The surface this antibody Fv covered on its target, a bacterial blue (type 1) copper domain-containing protein, was a patch of loops and neighbouring strands, with histidines, methionines and other nonpolar residues at its centre and acidic residues along one edge.

Target sequence: MTVRAGTTVTWTNHDEEPHTVAASDGSFHSPGMGTGATFSHLFPATGTFDYVCSIHPMMHGTVVVTS

Starting design: VH: EVQLVQSGPEVKKPGASIKVSCRASGYTFTKHGITWVRQAPGQGLEWMGWINLRFGIANSAQKFQGRVTMTTDTSTSTAYMEVRSLRSDDTAVYYCAREYWGSGSDDNREYWGQGTLVTVSS VL: DIVMTQSPLSLPVTLGQPASISCRSSRGLKKFFENIGLNWFQQRPGQSPRRLIHNVSSRASGVPDRFSGSGSRTDFTLKISRVEAEDVGVYYCMQSRYKSPTFGQGTKVEIK

Folding the sequences together gives this model.
């Protein structure tokens, strides 16, 4: 997904399984997220930020932050 | 250049174990996960499991749980798949693959080993 | 386990013509992490598999733009806009959205 710098991104777990949201560079890491849990992260600077579920890391995504 | 080189073909009897190796080169081994897929002769692909080296997590398909162990040796950049209590229907080509994404990696390409034929017969 | 059903299972095609392969999942693949987890693989005769597409429509590195993917929830499609001789092989969809990723049965593409 692509957002502008200063955007807050929110993840919500709609699955029955628990998940996490963990940045590949270590800059953010959610606690364990049960069904309905949310996690938010503010992206202040431009860049490309890969993230995974540390429990199911075939699940991954990318936030592209633009100016 | 990224390469995954697998161990050679093997013939096993029912009840034995097999340990297939997958030696990786050309990248930082711990940045990408390794997926294992098999293909019985004349059949389709079957996902067996994966191992994530960054988080130290391994998962296998439910049908293999209890029989399959996936490990790695980072000093040799080698992944292993052990299948225990072999049966004739475990006869297949076993593939390893480096997942296309990796933690902190700029190289978003998937690479496959050449496959390892394991024949289980009495 | 989620069953992935491909059709057709055998697809004879004419060079230069389009081809289309359908994949249906037994469970809707809901988006998470901006990802639906629907993938397409190609296996040429005598070769290891190769990923063509991930996340429904994203082409893997080095995959020609004549390959495209589309679909949502339970219904997905791989299209080849103009079939070339090198496109002969077996094509598999795979869901990786839920635990225990599963492949479809495969679609054998041949030049007629």
């Amino acid at each position: 997904m692509t957002v502008r710098a200063g955007t807050t991104v929110t993840w919500t777990n709609h699955d029955e399984e628990p998940h996490t949201v963990a940045a590949s560079d270590g800059s953010f890491h959610s606690p364990g997220m049960g069904t309905g849990a949310t996690f938010s992260h503010l992206f202040p600077a431009t860049g490309t930020f890969d993230y995974v579920c540390s429990i199911h890391p075939m699940m991954h995504g990318t936030v592209v932050v633009t100016s | 250049e990224v390469q995954l080189v697998q161990s050679g073909p093997e013939v096993k009897k029912p009840g034995a174990s097999i340990k297939v190796s997958c030696r990786a080169s050309g990248y930082t081994f711990t940045k990408h996960g390794i997926t294992w897929v098999r293909q019985a002769p004349g059949q389709g692909l079957e996902w067996m499991g994966w191992i994530n080296l960054r988080f130290g997590i391994a998962n296998s398909a439910q049908k293999f749980q209890g029989r399959v162990t996936m490990t790695t040796d980072t000093s040799t950049s080698t992944a292993y798949m052990e299948v225990r209590s072999l049966r004739s229907d475990d006869t297949a080509v076993y593939y390893c693959a480096r997942e296309y994404w990796g933690s902190g990696s700029d190289d978003n390409r998937e690479y496959w080993g050449q496959g390892t034929l394991v024949t289980v017969s009495s | 386990d989620i069953v992935m059903t491909q059709s057709p299972l055998s697809l004879p095609v004419t060079l230069g013509q389009p081809a289309s392969i359908s994949c249906r999942s037994s469970r809707g693949l809901k988006k998470f992490f901006e990802n639906i987890g629907l993938n397409w693989f190609q296996q040429r005769p005598g070769q290891s598999p190769r990923r063509l597409i991930h996340n429904v429509s994203s082409r893997a590195s080095g995959v020609p733009d004549r390959f495209s993917g589309s679909g949502s929830r339970t219904d997905f499609t791989l299209k080849i806009s103009r079939v070339e001789a090198e496109d002969v092989g077996v094509y598999y969809c795979m869901q990786s959205r839920y635990k225990s990723p599963t492949f479809g049965q495969g679609t054998k593409v041949e030049i007629k």

Nothing here was measured: the structures were models, and each verdict on binding came from a computed assessment of the interface. HC and LC mark the binder's heavy and light chains, numbered sequentially along each chain rather than by an antibody scheme.

At the start, CDR-H2 lay against the target's S54 to M58 loop, and CDR-H3 against target V52 and H60. In CDR-L1, LC F33 sat among target W11, V21, Y51, V52, C53, M59 and H60, while LC R97 in CDR-L3 formed a salt bridge with target D15.

## Variant 1: HC I57Y

HC I57Y was predicted to be neutral, so the starting design stayed. In CDR-H2, the isoleucine had packed against target I55, and the tyrosine lay against neighbouring S54 instead. LC Y98 picked up target E17, while HC Y100 and LC E34 lost packing, suggesting an even trade.

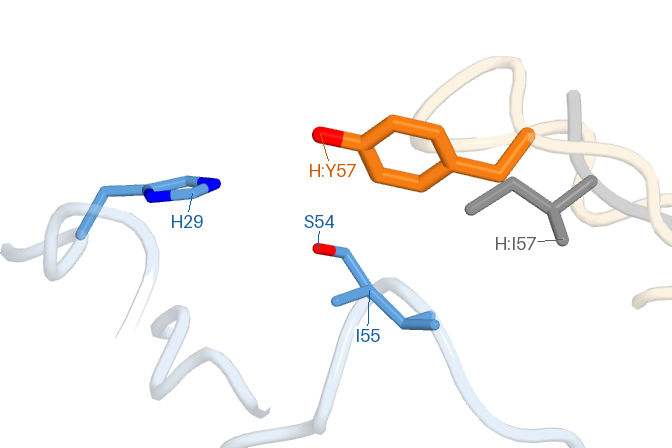
HC I57Y near target H29, S54 and I55, with the old side chain gray, the new one orange and target residues blue, as in all the close-ups. The close-ups each come from a single predicted structure, whose polar contacts are dashed; the text follows the consensus of the predictions, so the two can differ.

## Variant 2: HC F55M, HC W101R, LC R97F

Together, HC F55M, HC W101R and LC R97F were expected to hurt badly. The two HC aromatics had covered target V52, with F55 also on S54 and W101 on H60, and LC R97 had paired with target D15. The variant could not be placed reliably. Losing both rings and a charge pair was a plausible cause, but their shares could not be separated.

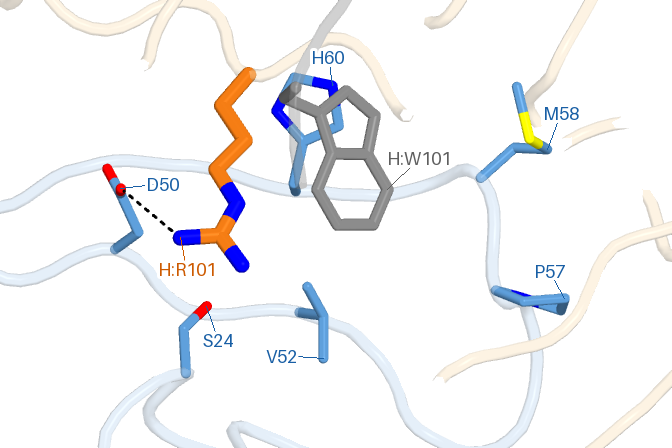
HC W101R with target S24, D50, V52, P57, M58 and H60.

## Variant 3: HC K31R

The predicted effect of HC K31R was negligible, and it was not kept. Neither lysine nor arginine held a steady target contact from this CDR-H1 position. New contacts elsewhere, including a salt bridge from LC R27 to target E17, brought no net benefit.

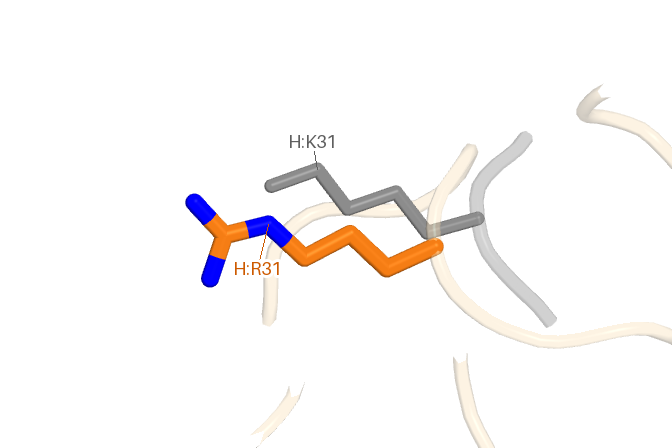
HC K31R, with no target residue close enough to draw.

## Variant 4: HC N52K

HC N52K came out as neutral in the prediction and was left behind. The CDR-H2 asparagine had rested on target P57. The longer lysine hydrogen-bonded to the backbone of target C53 and H56 and packed against S54. These and other gains may have been offset by HC Y100 losing target H60 and LC E34 losing target M1.

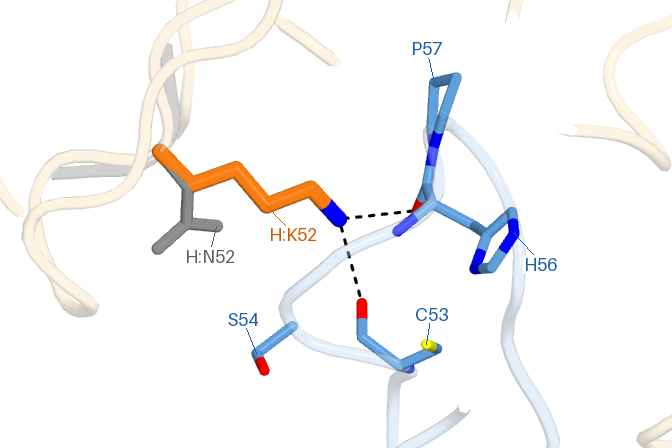
HC N52K with target C53, S54, H56 and P57, the old binder laid onto the new pose.

## Variant 5: HC F55L, HC S103G, LC F33Y

Combining HC F55L, HC S103G and LC F33Y was computed to be unfavorable. No dependable pose emerged. HC F55 had covered target V52 and S54, whereas HC S103 had only grazed target S24. LC F33 occupied a largely hydrophobic pocket, where an added hydroxyl might be hard to accommodate, though that substitution was never tested alone.

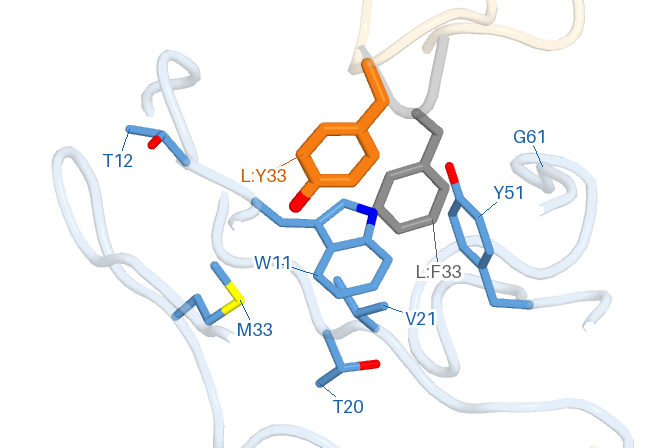
LC F33Y with target W11, T12, T20, V21, M33, Y51 and G61.

## Variant 6: HC G102Y, LC S96V, LC R97N

HC G102Y with LC S96V and LC R97N had a strongly negative predicted effect. Beforehand, HC G102 had no steady contact, LC S96 brushed target M58, and LC R97 paired with target D15. The new pose was too uncertain to read. Asparagine could not supply that charge pair, and replacing glycine may have strained CDR-H3.

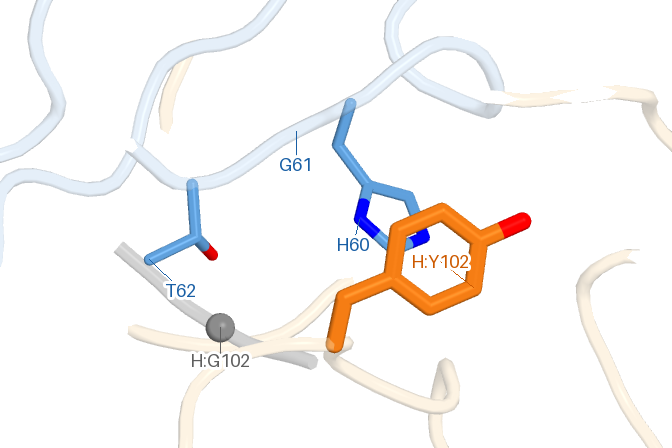
HC G102Y with target H60, G61 and T62, the variant laid onto the earlier design's pose.

## Variant 7: HC R54D

Reversing a CDR-H2 charge with HC R54D was expected to hurt. Both side chains only skimmed target S24, and HC I57 gained packing on target P57, so the contacts did not explain the result. Repulsion from target D25, next to S24, was one possibility.

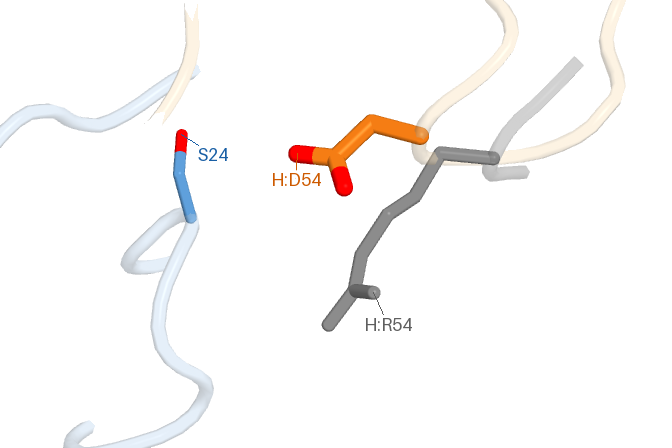
HC R54D beside target S24.

## Variant 8: LC E34K

LC E34K was predicted to be deleterious. The CDR-L1 glutamate had lain against target M1, and with lysine the complex had no trustworthy pose. This position may prefer an acid because it faced the start of the modelled target chain, where a free amino group would be positive.

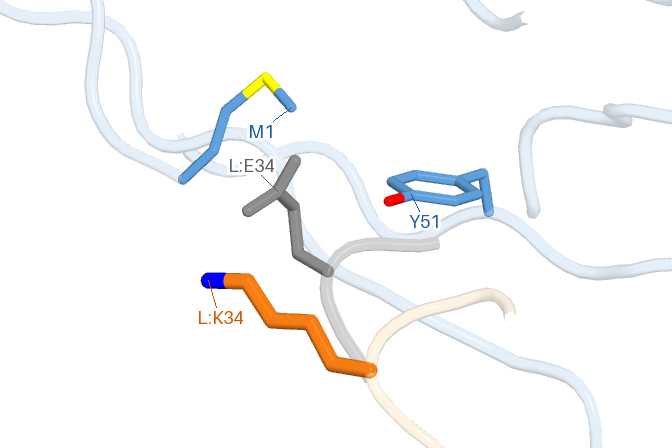
LC E34K near target M1 and Y51.

## Variant 9: HC I57Y, HC S103Y, LC E34D

The combination of HC I57Y, HC S103Y and LC E34D was computed to be favorable, and it became the best design so far. HC Y57 kept the packing on target I55. In CDR-H3, HC Y103 reached target V52, where serine had only grazed S24. LC D34 retained the charge but made little contact with target M1.

HC N52 also gained a hydrogen bond to the backbone of target S54, while HC Y100 let go of target H60. Since HC I57Y alone had been neutral, the new ring on V52 was a tempting explanation, but this variant did not isolate it.

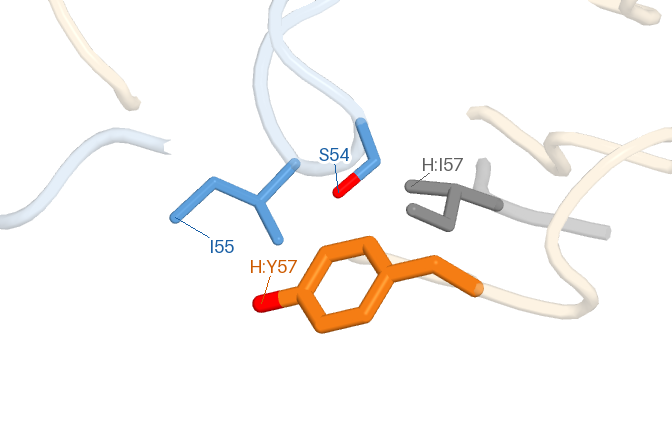
HC I57Y with target S54 and I55.

## Variant 10: HC Y57V, LC R27G, LC F32G

A large predicted loss followed HC Y57V, LC R27G and LC F32G. HC Y57 had packed on target I55 and LC F32 on target H19 and M59, while LC R27 had no steady partner. The modelling settled on no convincing pose. Removing two rings probably cost packing, and two glycines could have loosened CDR-L1.

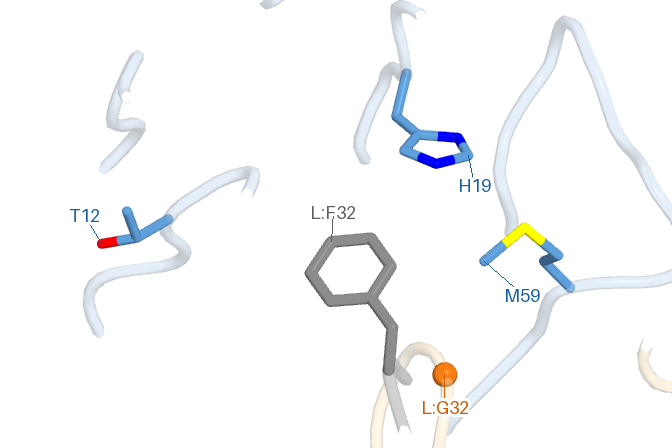
LC F32G with target T12, H19 and M59.

## Variant 11: HC Y57M

On its own, HC Y57M had a negative predicted effect. Methionine packed against target P57 rather than I55. HC W50 shifted from target I55 and H56 to M58, and HC N52 lost its bond to the target S54 backbone. The tyrosine may have held CDR-H2 in register better than a flexible chain could.

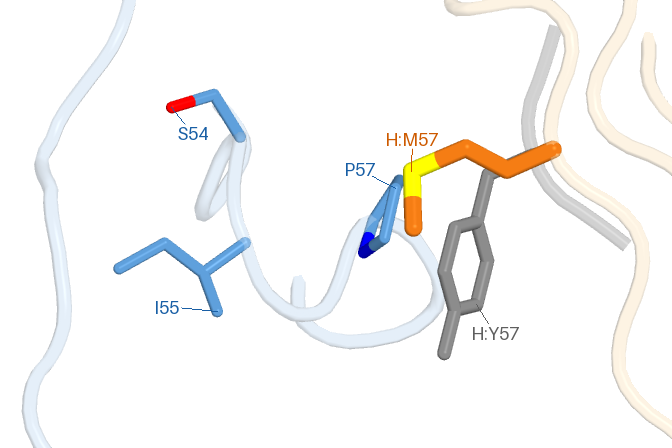
HC Y57M with target S54, I55 and P57, the old binder laid onto the new pose.

## Variant 12: HC N59M

HC N59M was predicted to be beneficial and was carried forward. The CDR-H2 asparagine had made no steady contact, whereas methionine packed against target H56 and P57. HC Y100 also regained its hydrogen bond and packing with target H60. A longer, nonpolar side chain apparently suited the exposed rings of this target loop.

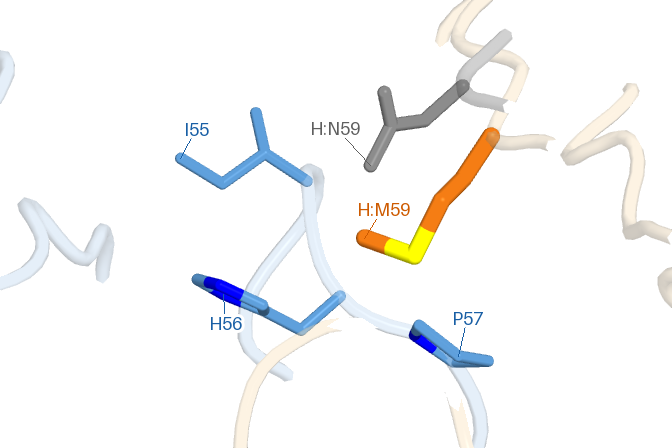
HC N59M with target I55, H56 and P57.

## Variant 13: HC F55N

The computed effect of HC F55N was unfavorable. In the best design so far, this phenylalanine spanned target A22, H29, V52 and S54. Asparagine exchanged all that for a hydrogen bond to the S54 backbone, which suggested that broad nonpolar coverage mattered more here than a polar contact.

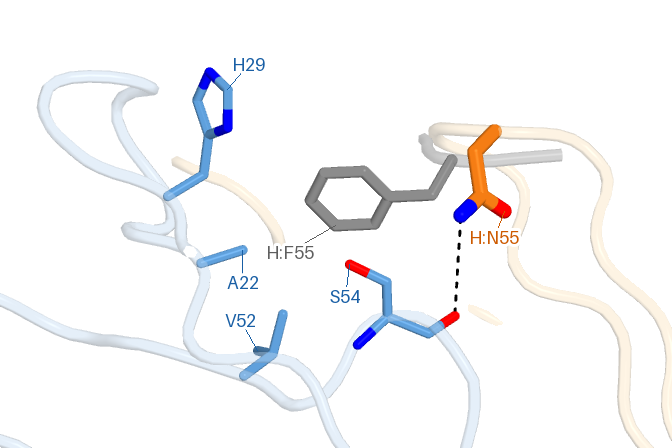
HC F55N with target A22, H29, V52 and S54.

## Variant 14: HC R54G, HC E99D, LC P101E

HC R54G, HC E99D and LC P101E were jointly predicted to be highly deleterious. HC R54 had lightly touched target S24 and G26, HC E99 in CDR-H3 had packed on target M58 and hydrogen-bonded to its backbone, and LC P101 had rested on target P57. With the pose unresolved, a shortened reach to M58 and a charge beside P57 were only possible causes.

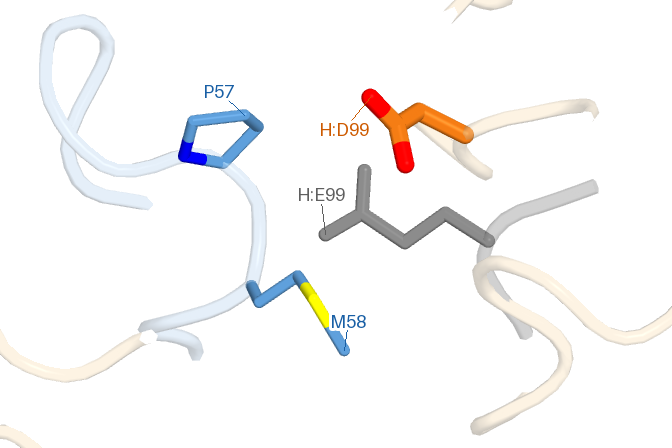
HC E99D with target P57 and M58.

## Variant 15: HC E99G, LC R27Y, LC F32W

The set HC E99G, LC R27Y and LC F32W was expected to hurt considerably. Glycine lost the contacts with target M58, and tyrosine lost the salt bridge that LC R27 by then made with target E16. LC K99 also lost its backbone bond to target E17. The tryptophan kept target H19 and M59 and added T12 and N13, but the extra packing evidently did not rescue the combination.

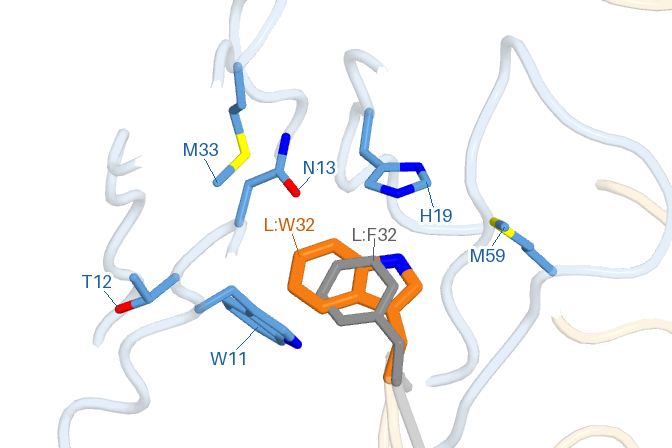
LC F32W with target W11, T12, N13, H19, M33 and M59.

## Variant 16: HC F55Y, HC E99Y, LC F32L

For HC F55Y, HC E99Y and LC F32L together, the prediction was strongly unfavorable. HC Y55 kept target A22, H29 and S54 but lost V52. HC Y99 packed on target M58 without the backbone hydrogen bond, and LC L32 still met target H19 and M59. Elsewhere, HC M59 and LC P101 left target P57, and LC F33 left target V52. Every replacement of HC E99 had now fared badly, though always alongside other substitutions.

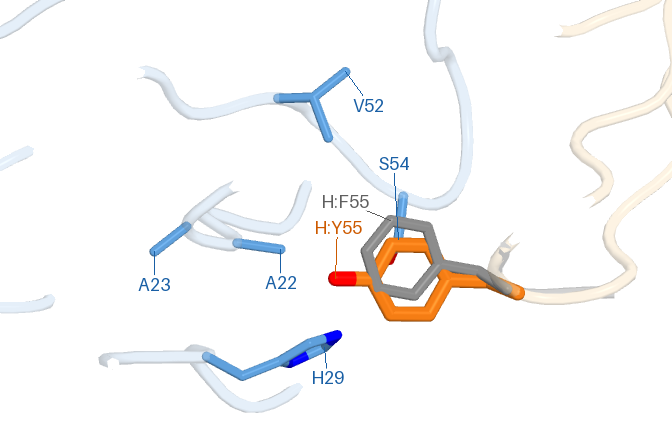
HC F55Y with target A22, A23, H29, V52 and S54.

## Variant 17: HC Y103V

HC Y103V was computed to be unfavorable. Valine packed against target S24 instead of V52, and HC E99 lost its packing on target M58. This single substitution supported the idea that tyrosine contributed by reaching V52, which neither valine nor the original serine did.

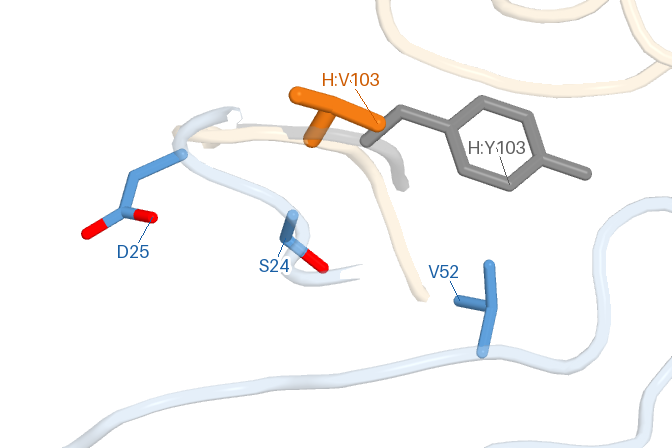
HC Y103V with target S24, D25 and V52.

## Variant 18: HC A58T

HC A58T was expected to help, and it was kept. Neither residue made steady target contact from this CDR-H2 position. HC W101 gained packing on target M58, and HC G104 formed a backbone-to-backbone hydrogen bond with target S24, while HC E99 lost its M58 packing and HC Y100 lost target H60. Any benefit was presumably indirect, and the contacts did not establish why.

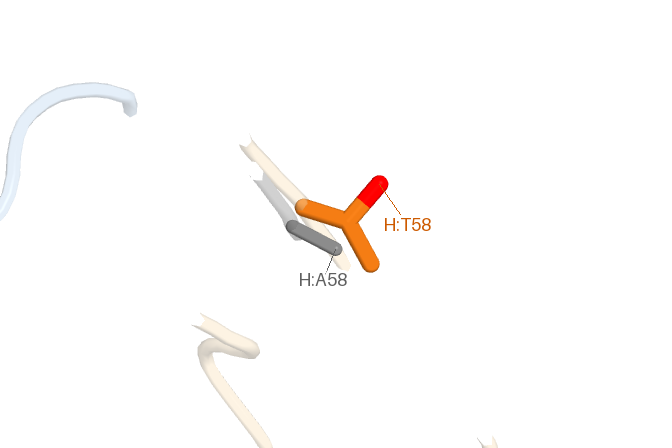
HC A58T, with no target residue near enough to be shown.

## What the predictions favored for this target

Variant 18 was the best overall, carrying HC I57Y, A58T, N59M and S103Y with LC E34D. Its predicted binding was far better than the starting design's, although its modelled interface was only moderately confident.

Final design: VH: EVQLVQSGPEVKKPGASIKVSCRASGYTFTKHGITWVRQAPGQGLEWMGWINLRFGYTMSAQKFQGRVTMTTDTSTSTAYMEVRSLRSDDTAVYYCAREYWGYGSDDNREYWGQGTLVTVSS VL: DIVMTQSPLSLPVTLGQPASISCRSSRGLKKFFDNIGLNWFQQRPGQSPRRLIHNVSSRASGVPDRFSGSGSRTDFTLKISRVEAEDVGVYYCMQSRYKSPTFGQGTKVEIK

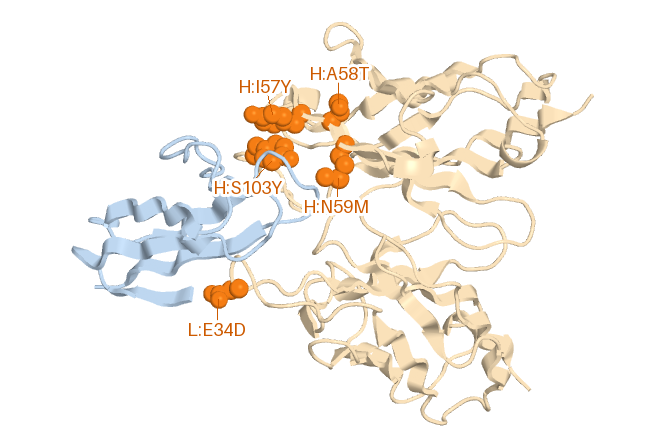
The whole final complex, with the target pale blue, the binder pale orange and side chains that differ from the start as orange spheres.

The predictions favored nonpolar coverage of target V52 and the S54 to M58 loop. Single substitutions supported phenylalanine over asparagine at HC 55, tyrosine over valine at HC 103, and methionine over asparagine at HC 59. At HC 57, tyrosine beat methionine but had only matched isoleucine. Threonine was preferred to alanine at HC 58, away from direct contact.

HC W50, HC W101, LC F32 and the pocket-filling LC F33 completed the aromatic core. Polar anchors ran from HC E99 to the target M58 backbone, LC R97 to target D15, and LC R27 to target E16. None of these residues was changed alone, so their individual importance remained an inference.

The models argued against an acid at HC 54, a lysine in place of the acid at LC 34, and giving up broad ring packing for a lone hydrogen bond. They also disfavored combinations that removed core aromatics or polar anchors, even when new contacts appeared.